Biochemist: The target is large ribosomal subunit protein bL21: MATYAIVKTGGKQYKVAAGDVVKVEKLDSEPGASVSLPVALVVDGANVTSKADDLAKVAVTAEVLEHTKGPKIRIHKFKNKTGYHKRQGHRQQLTVLKVTGIK

The starting minibinder is: SEFAERIEQMVEAFEELFEDGELEYEILIDIVIDQAEAINSAFAEEVRRVEEEEAEDDREQLIRMIRAIKRIREEMEEEEEEED

Predicted starting complex, target first:
């Protein structure tokens, strides 16, 4: 059964299903902690749940696996000591979650 | 009739989502396309076996819905131009 949800965290939206490992914007929760993610949409096969009253009955739970950094992102800055003709590397702070269930 | 009901449910759900503006349009469009393909695939054999015009109408409606959703995406992109 292919049930998934769209969750919102850190100002971004993610498509998740039970058992998925996803990387999201950094969360304050520690590795091993269980977190609940706000649900914006649930899709169960051809059935879509989008109404707030129905979504209130749905919970997406996940376990924090680790905190990590994303791929290098280029940032263009003029005031770095290395000069402004090169882009400064930046790595987004991420939290790795394992989705434990969509109820 | 089940095919038509599923299409109608999908249209209603996504119309509300587009009106709410809660989700990014790229995510909504991807989900709608996935849903349309899932509905089409789930009923593809039944549609092929049904000789009646009703099944052909349902499939045509699905195609029209996909086209309408692509137009909504284009309208959201044109919204930037109208602000100028």
């Amino acid at each position: 059964m292919a049930t998934y949800a769209i969750v919102k965290t850190g100002g971004k939206q993610y498509k998740v299903a039970a058992g998925d490992v996803v990387k999201v914007e950094k969360l304050d929760s520690e590795p091993g902690a269980s977190v609940s993610l706000p649900v914006a949409l649930v899709v169960d096969g051809a059935n879509v749940t989008s109404k707030a009253d129905d979504l209130a009955k749905v919970a997406v739970t996940a376990e924090v696996l680790e905190h990590t950094k994303g791929p290098k992102i280029r940032i263009h800055k003029f005031k770095n000591k290395t000069g402004y003709h090169k882009r400064q590397g930046h790595r987004q702070q991420l939290t790795v979650l394992k989705v434990t269930g969509i109820k | 009739s089940e095919f038509a009901e599923r299409i109608e449910q999908m249209v209603e759900a996504f119309e509300e989502l587009f009106e709410d503006g809660e989700l990014e349009y790229e995510i909504l469009i991807d989900i709608v396309i996935d849903q349309a393909e899932a509905i089409n695939s789930a009923f593809a054999e039944e549609v092929r076996r049904v000789e009646e015009e009703e099944a052909e109408d349902d499939r045509e409606q699905l195609i029209r819905m996909i086209r309408a959703i692509k137009r909504i995406r284009e309208e959201m992109e044109e919204e930037e131009e109208e602000e100028d």

Structural biologist: Every structure and binding outcome here comes from computation rather than measurement.

Biochemist: Which way does affinity move with the binder substitutions p.Leu23Asp, p.Glu24Asp, p.Ile27Val and p.Gln35Asn?

Structural biologist: Downward, in the prediction, so the starting design remains the running best. Positions 23 and 24 lie in a loop, and 27 and 35 in helix 2. Neither design is placed reliably on the target, so contacts cannot explain the drop.

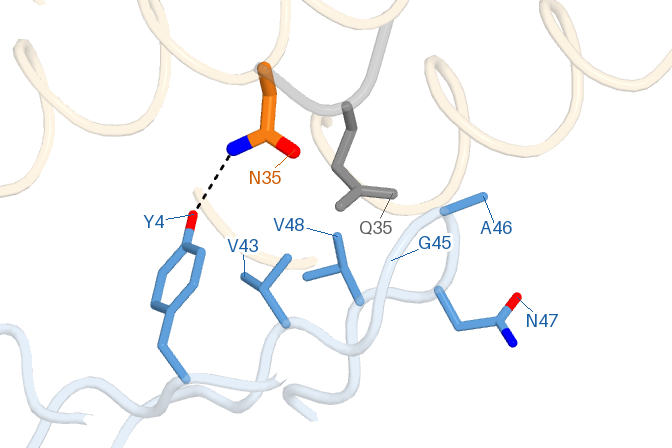
Close-up of p.Gln35Asn, with the old side chain gray, the new one orange, and target Tyr4, Val43, Gly45, Ala46, Asn47 and Val48 blue. Here and below, any dashes link polar atoms that lie close in one sampled model; the text goes by what most predictions agree on, which may be fewer bonds.

Biochemist: Would the binder bind better or worse after p.Arg6Lys and p.Leu17Asn?

Structural biologist: Neither; predicted binding is similar, and the running best stays. These helix 1 substitutions keep one positive charge and make a hydrophobic position polar, but how the binder sits remains uncertain.

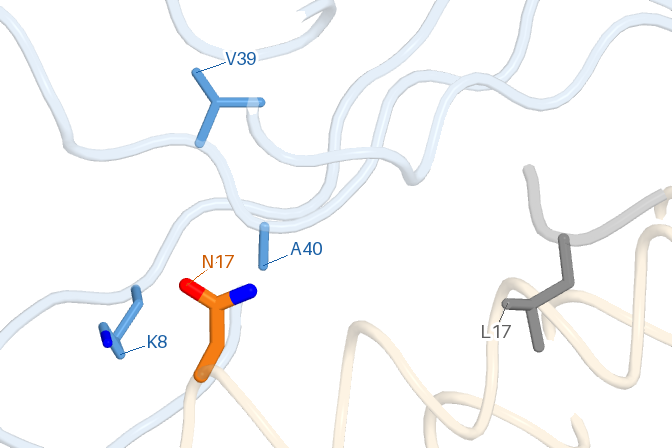
The p.Leu17Asn site with target Lys8, Val39 and Ala40, the old binder laid onto the new pose.

Biochemist: Would I regret ordering p.Gln35Thr with p.Ile39Leu, binding-wise?

Structural biologist: No, predicted binding improves, and this becomes the running best. The binder now has a credible placement, with Thr35 and Leu39 of helix 2 both against Ala46 in a target loop. Their methyl groups plausibly suit that small nonpolar side chain, though neither substitution can take the credit alone.

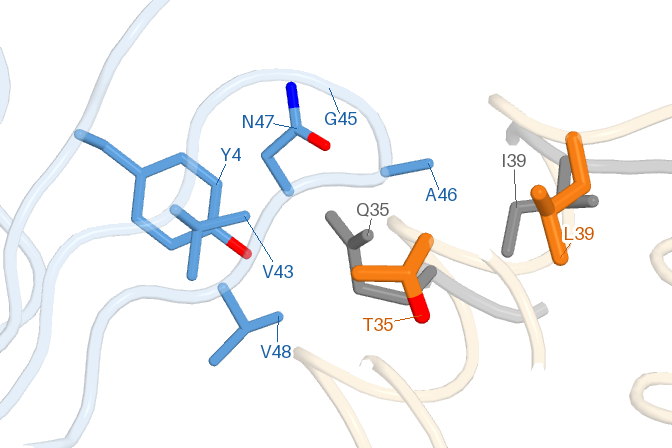
The p.Gln35Thr and p.Ile39Leu sites with target Tyr4, Val43, Gly45, Ala46, Asn47 and Val48.

Biochemist: Where does affinity go with p.Glu16Leu and p.Ile27Val?

Structural biologist: Sharply downward, as modelled, so both are dropped. Binder Glu16 only grazes target Lys51, whereas binder Ile27 rests on target strand residues Ile6 and Gln13. The new design has no dependable placement. Shortening residue 27 may weaken an anchor, but that effect is not isolated.

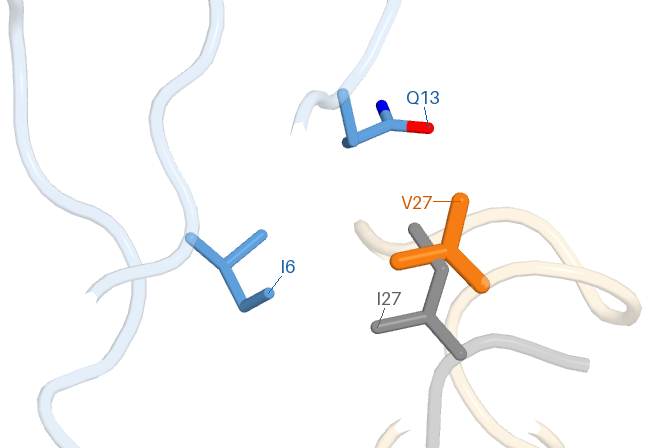
The p.Ile27Val site with target Ile6 and Gln13.

Biochemist: Is binding better or worse after p.Arg6Gln, p.Ala13Ile and p.Glu16Arg?

Structural biologist: Better, by prediction, and all three helix 1 substitutions carry forward. Binder Arg16 hydrogen-bonds to target Ser50, and binder Ile13 offers target Val48 more nonpolar surface than alanine does. Either could help. Binder residue 6 gives up faint contact with target Ala46 and Asn47, while binder Phe14, Leu17 and Leu23 lose their packing against target Val48, Ser50 and Gln13, respectively.

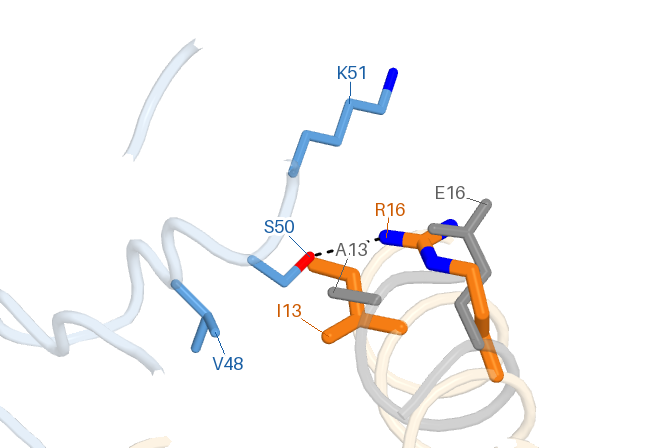
The p.Ala13Ile and p.Glu16Arg sites with target Val48, Ser50 and Lys51.

Biochemist: Is p.Ile31Val something I'd regret ordering?

Structural biologist: No, it improves computed binding and joins the running best. In helix 2, Ile31 touches target Tyr4, Ile6 and Val43; valine instead meets target Leu41 and Val43. Binder Leu17 also regains target Ser50. Being one carbon smaller, valine may let the helices settle more comfortably against these hydrophobic strand residues.

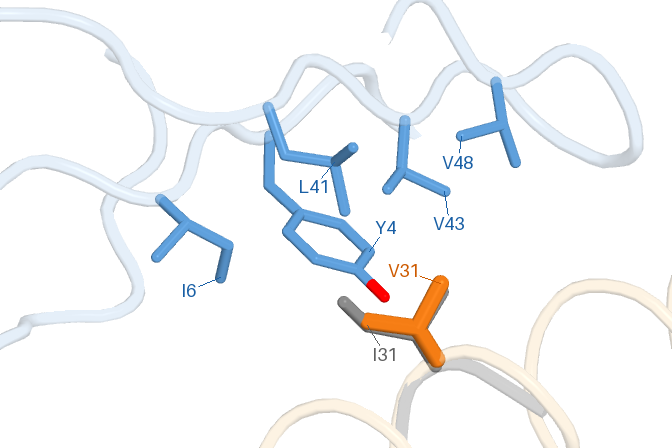
The p.Ile31Val site with target Tyr4, Ile6, Leu41, Val43 and Val48.

Biochemist: Which direction does affinity take with p.Leu17Trp and p.Leu23Asp?

Structural biologist: Steeply downward in the prediction, so neither is kept. Both leucines contact target Leu41, and neither replacement does. Binder residue 17 shifts from target Leu41 and Ser50 to Gln13 and Ala40, while Asp23 finds no lasting partner. The binder loop also loses its backbone hydrogen bonds to target Lys8 and Gln13. Added bulk, added charge or both may dislodge it.

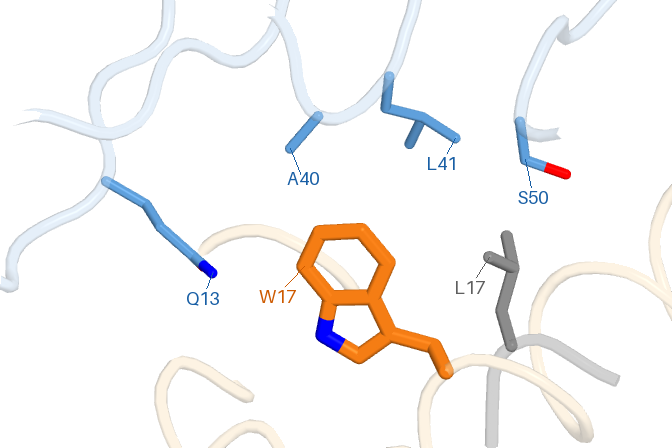
The p.Leu17Trp site with target Gln13, Ala40, Leu41 and Ser50.

Biochemist: Would it bind better or worse after p.Ile27Phe?

Structural biologist: Neither; binding is expected to be similar, so the running best keeps Ile27. The ring retains target Ile6 and Gln13 and reaches Tyr14 and Lys15 too, but binder Glu22 loses its backbone hydrogen bond to target Lys8. The gain and loss may cancel.

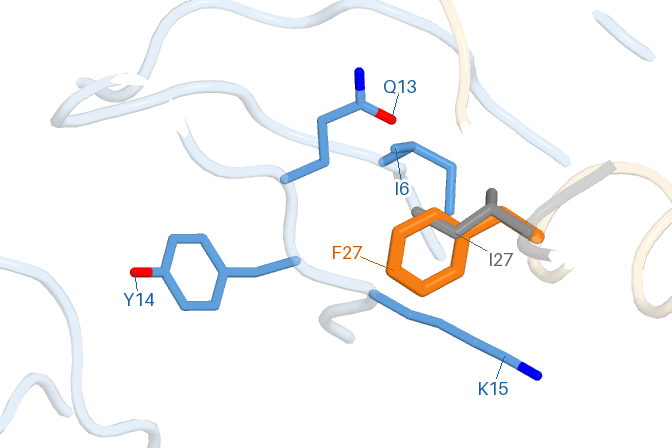
The p.Ile27Phe site with target Ile6, Gln13, Tyr14 and Lys15.

Biochemist: Would I regret a design with p.Phe14Leu, p.Leu17Gln and p.Ile27Pro?

Structural biologist: Probably; predicted binding gets far worse, and it is set aside. Binder Phe14 only brushes target Val48, but binder Leu17 covers target Leu41 and Ser50, and binder Ile27 covers target Ile6 and Gln13. Afterward, no convincing arrangement emerges. Glutamine removes nonpolar surface and proline may distort helix 2, though their effects cannot be separated here.

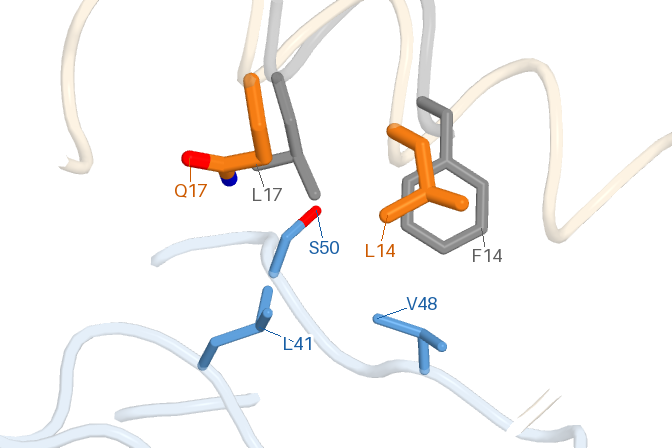
The p.Leu17Gln and p.Phe14Leu sites with target Leu41, Val48 and Ser50.

Biochemist: How does affinity move with p.Phe14Leu and p.Val31Tyr?

Structural biologist: Far downward, as computed, leaving the running best unchanged. Leu14 makes no persistent contact, while Tyr31 still meets target Leu41 and Val43. Binder Leu23 gains target Ile6 and Gln13, but binder Leu17 loses target Leu41 and Ser50, and binder Asp34 loses its hydrogen bond to target Tyr4. The large ring may be wedging neighboring contacts apart.

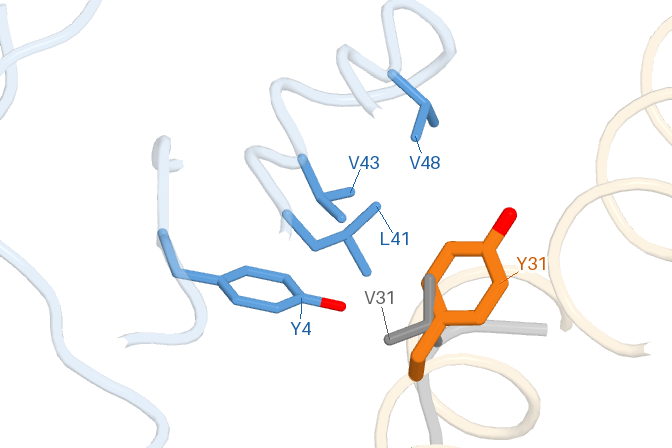
The p.Val31Tyr site with target Tyr4, Leu41, Val43 and Val48.

Biochemist: Better or worse after p.Leu23Trp, p.Ile27Met and p.Val31Tyr?

Structural biologist: Much worse, the prediction says, and none is retained. The original residues together cover target Ile6, Gln13, Leu41 and Val43, whereas the new design cannot be placed with confidence. All three replacements are largely hydrophobic, so I suspect a problem of size and shape.

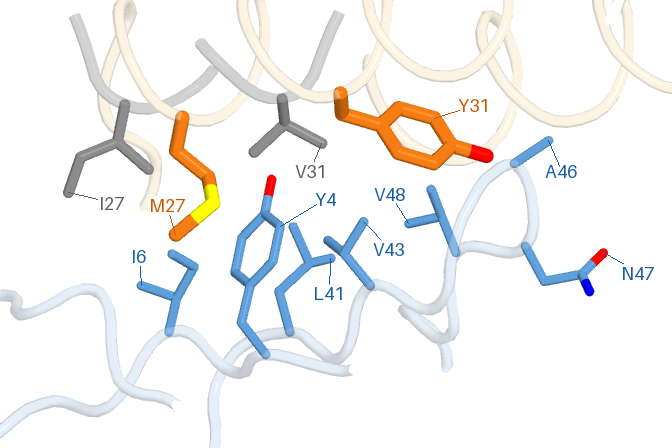
The p.Val31Tyr and p.Ile27Met sites with target Tyr4, Ile6, Leu41, Val43, Ala46, Asn47 and Val48, the variant laid onto the earlier design's pose.

Biochemist: Are p.Val31Ile, p.Ala38Val and p.Leu39Ile an order I'd regret?

Structural biologist: Probably; modelled binding gets worse, so the running best stands. Binder residue 38 stays against target Gly45 and Ala46, and 39 against Ala46. Ile31, however, trades target Leu41 and Val43 for Tyr4 and Ile6. Binder Leu17 also loses target Ser50, and binder Asp34 loses target Tyr4. This fits the earlier preference for Val31, although the other substitutions may contribute.

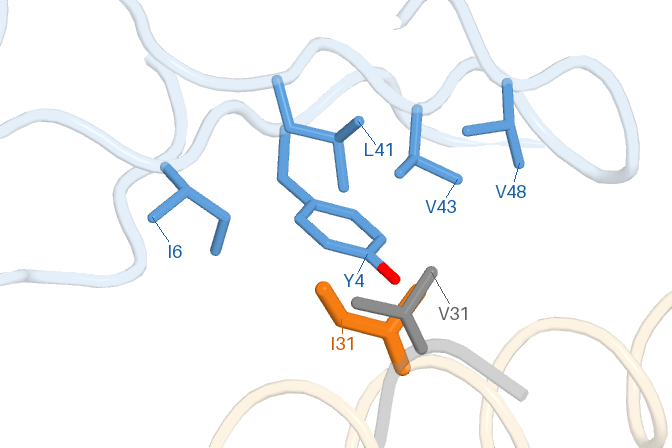
The p.Val31Ile site with target Tyr4, Ile6, Leu41, Val43 and Val48.

Biochemist: Which way does affinity go with p.Glu2Leu, p.Ile27Phe, p.Asp30Met and p.Glu51Ala?

Structural biologist: Upward, by prediction, and all four enter the running best. Binder Asp30 hardly reaches target Tyr4, but Met30 lies against target Tyr4 and Lys15. Phe27 again adds target Tyr14 and Lys15, while binder Asp34 loses its salt bridge to that lysine. Binder positions 2 and 51, in helices 1 and 3, have no stable contact either way. Since Phe27 alone changes little, methionine's flexible nonpolar chain is a plausible contributor, but it is not isolated.

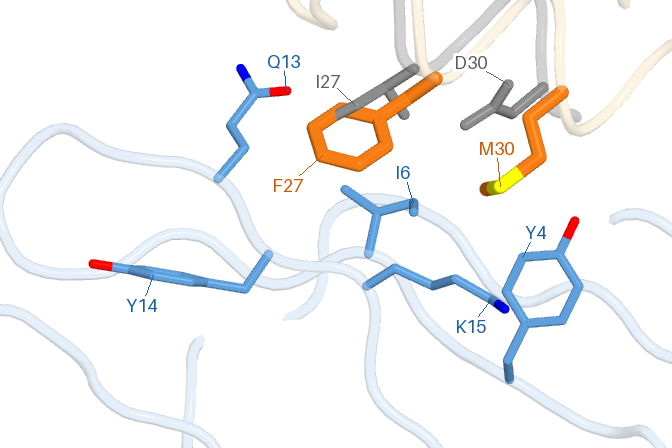
The p.Ile27Phe and p.Asp30Met sites with target Tyr4, Ile6, Gln13, Tyr14 and Lys15.

Biochemist: Would binding be better or worse with p.Ile13Glu, p.Phe14Ile, p.Glu22Asp and p.Val31Ile?

Structural biologist: Far worse, as predicted here, so all are discarded. Binder residue 13 exchanges nonpolar contact with target Val48 for a hydrogen bond to Ser50, and binder residue 14 loses its light touch on Val48. Binder Asp22 keeps the salt bridge to target Lys8 but loses the backbone bond to it. Binder residues 31 and 16 lose target Tyr4 and Lys51, respectively. Several losses may be adding up.

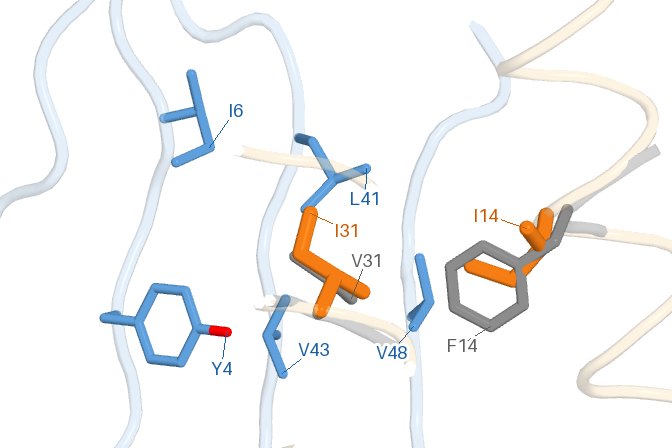
The p.Val31Ile and p.Phe14Ile sites with target Tyr4, Ile6, Leu41, Val43 and Val48.

Biochemist: Would I regret ordering p.Leu17Gln by itself?

Structural biologist: Probably; computed binding gets much worse, so Leu17 stays. Leucine sits against target Leu41 and Ser50, which glutamine merely skims. Binder Arg16 loses target Ser50 and Lys51, and binder Glu22 loses its backbone bond to target Lys8, although binder Leu23 gains target Ile6. I infer that Leu17 is a hydrophobic anchor supporting nearby polar contacts. Asparagine may be tolerated in the starting design because it has no settled interface to lose.

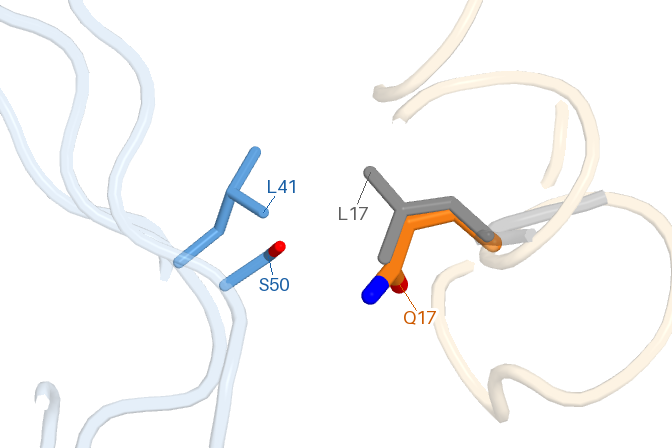
The p.Leu17Gln site with target Leu41 and Ser50.

Biochemist: Where does affinity move with p.Leu23Ile, p.Glu75Arg and p.Glu78Ala?

Structural biologist: Upward, as modelled, making this the running best. In the binder loop, Ile23 keeps target Leu41 and adds Ala40, perhaps because its branching fits that strand better. Binder positions 75 and 78, in helix 4, make no sustained target contact before or after. They could still matter through overall charge or helix stability.

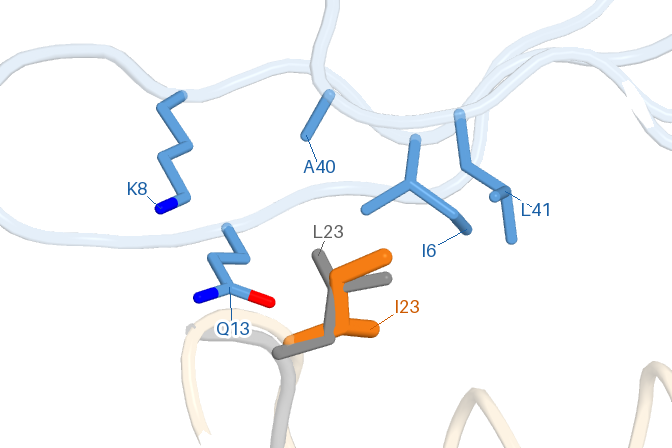
The p.Leu23Ile site with target Ile6, Lys8, Gln13, Ala40 and Leu41.

Biochemist: Does the binder do better or worse after p.Val31Arg?

Structural biologist: Much worse, according to the prediction, so Val31 is kept. Valine nestles among target Tyr4, Leu41 and Val43, whereas arginine leaves the binder without a trustworthy placement. A long, charged side chain probably cannot fit this hydrophobic patch or recover the cost of shedding water.

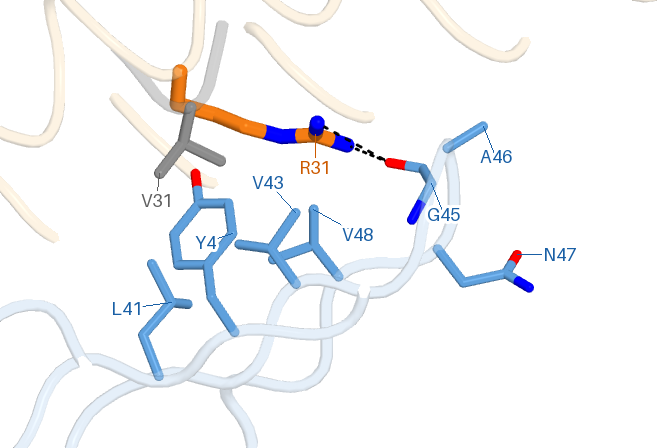
The p.Val31Arg site with target Tyr4, Leu41, Val43, Gly45, Ala46, Asn47 and Val48.

Biochemist: Which design is best overall?

Structural biologist: The one carrying p.Glu2Leu, p.Arg6Gln, p.Ala13Ile, p.Glu16Arg, p.Leu23Ile, p.Ile27Phe, p.Asp30Met, p.Ile31Val, p.Gln35Thr, p.Ile39Leu, p.Glu51Ala, p.Glu75Arg and p.Glu78Ala. It has a confidently modelled interface and is predicted to bind far better than the start. Its sequence is: SLFAEQIEQMVEIFERLFEDGEIEYEFLIMVVIDTAEALNSAFAEEVRRVAEEEAEDDREQLIRMIRAIKRIRERMEAEEEEED

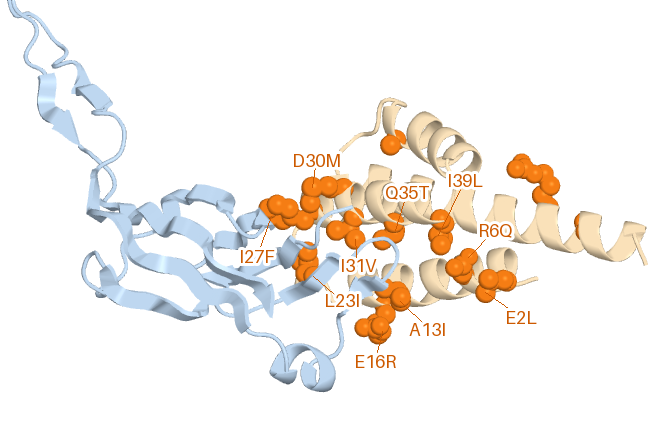
The whole final complex, with the target pale blue, the binder pale orange and side chains that differ from the start as orange spheres.

Biochemist: So what does this target want from a binder?

Structural biologist: The predictions favor well-fitted hydrophobic side chains over the target's strands. Single substitutions give the clearest evidence: leucine at binder position 17, against target Leu41 and Ser50, and compact valine at binder position 31, against target Tyr4, Leu41 and Val43.

Support for the surrounding residues comes from combined substitutions. Binder Ile13 covers target Val48, binder Ile23 meets target Ala40 and Leu41, and binder Met30 reaches target Tyr4 and Lys15. Binder Thr35 and Leu39 join the unchanged Ala38 around target Ala46. At binder position 27, either isoleucine or phenylalanine serves against target Ile6 and Gln13.

The favored design also keeps its hydrogen bonds: from the binder backbone at Glu22 and Glu24 to target Gln13, from binder Arg16 to target Ser50, and from binder Asp34 to target Tyr4. Glu22 also holds target Lys8 through both a backbone bond and a salt bridge.

The predictions argue most directly against glutamine at binder position 17 and arginine at 31. With less certainty, they disfavor large aromatics at 17, 23 or 31, acidic residues at 13 or 23, and valine, methionine or proline at 27.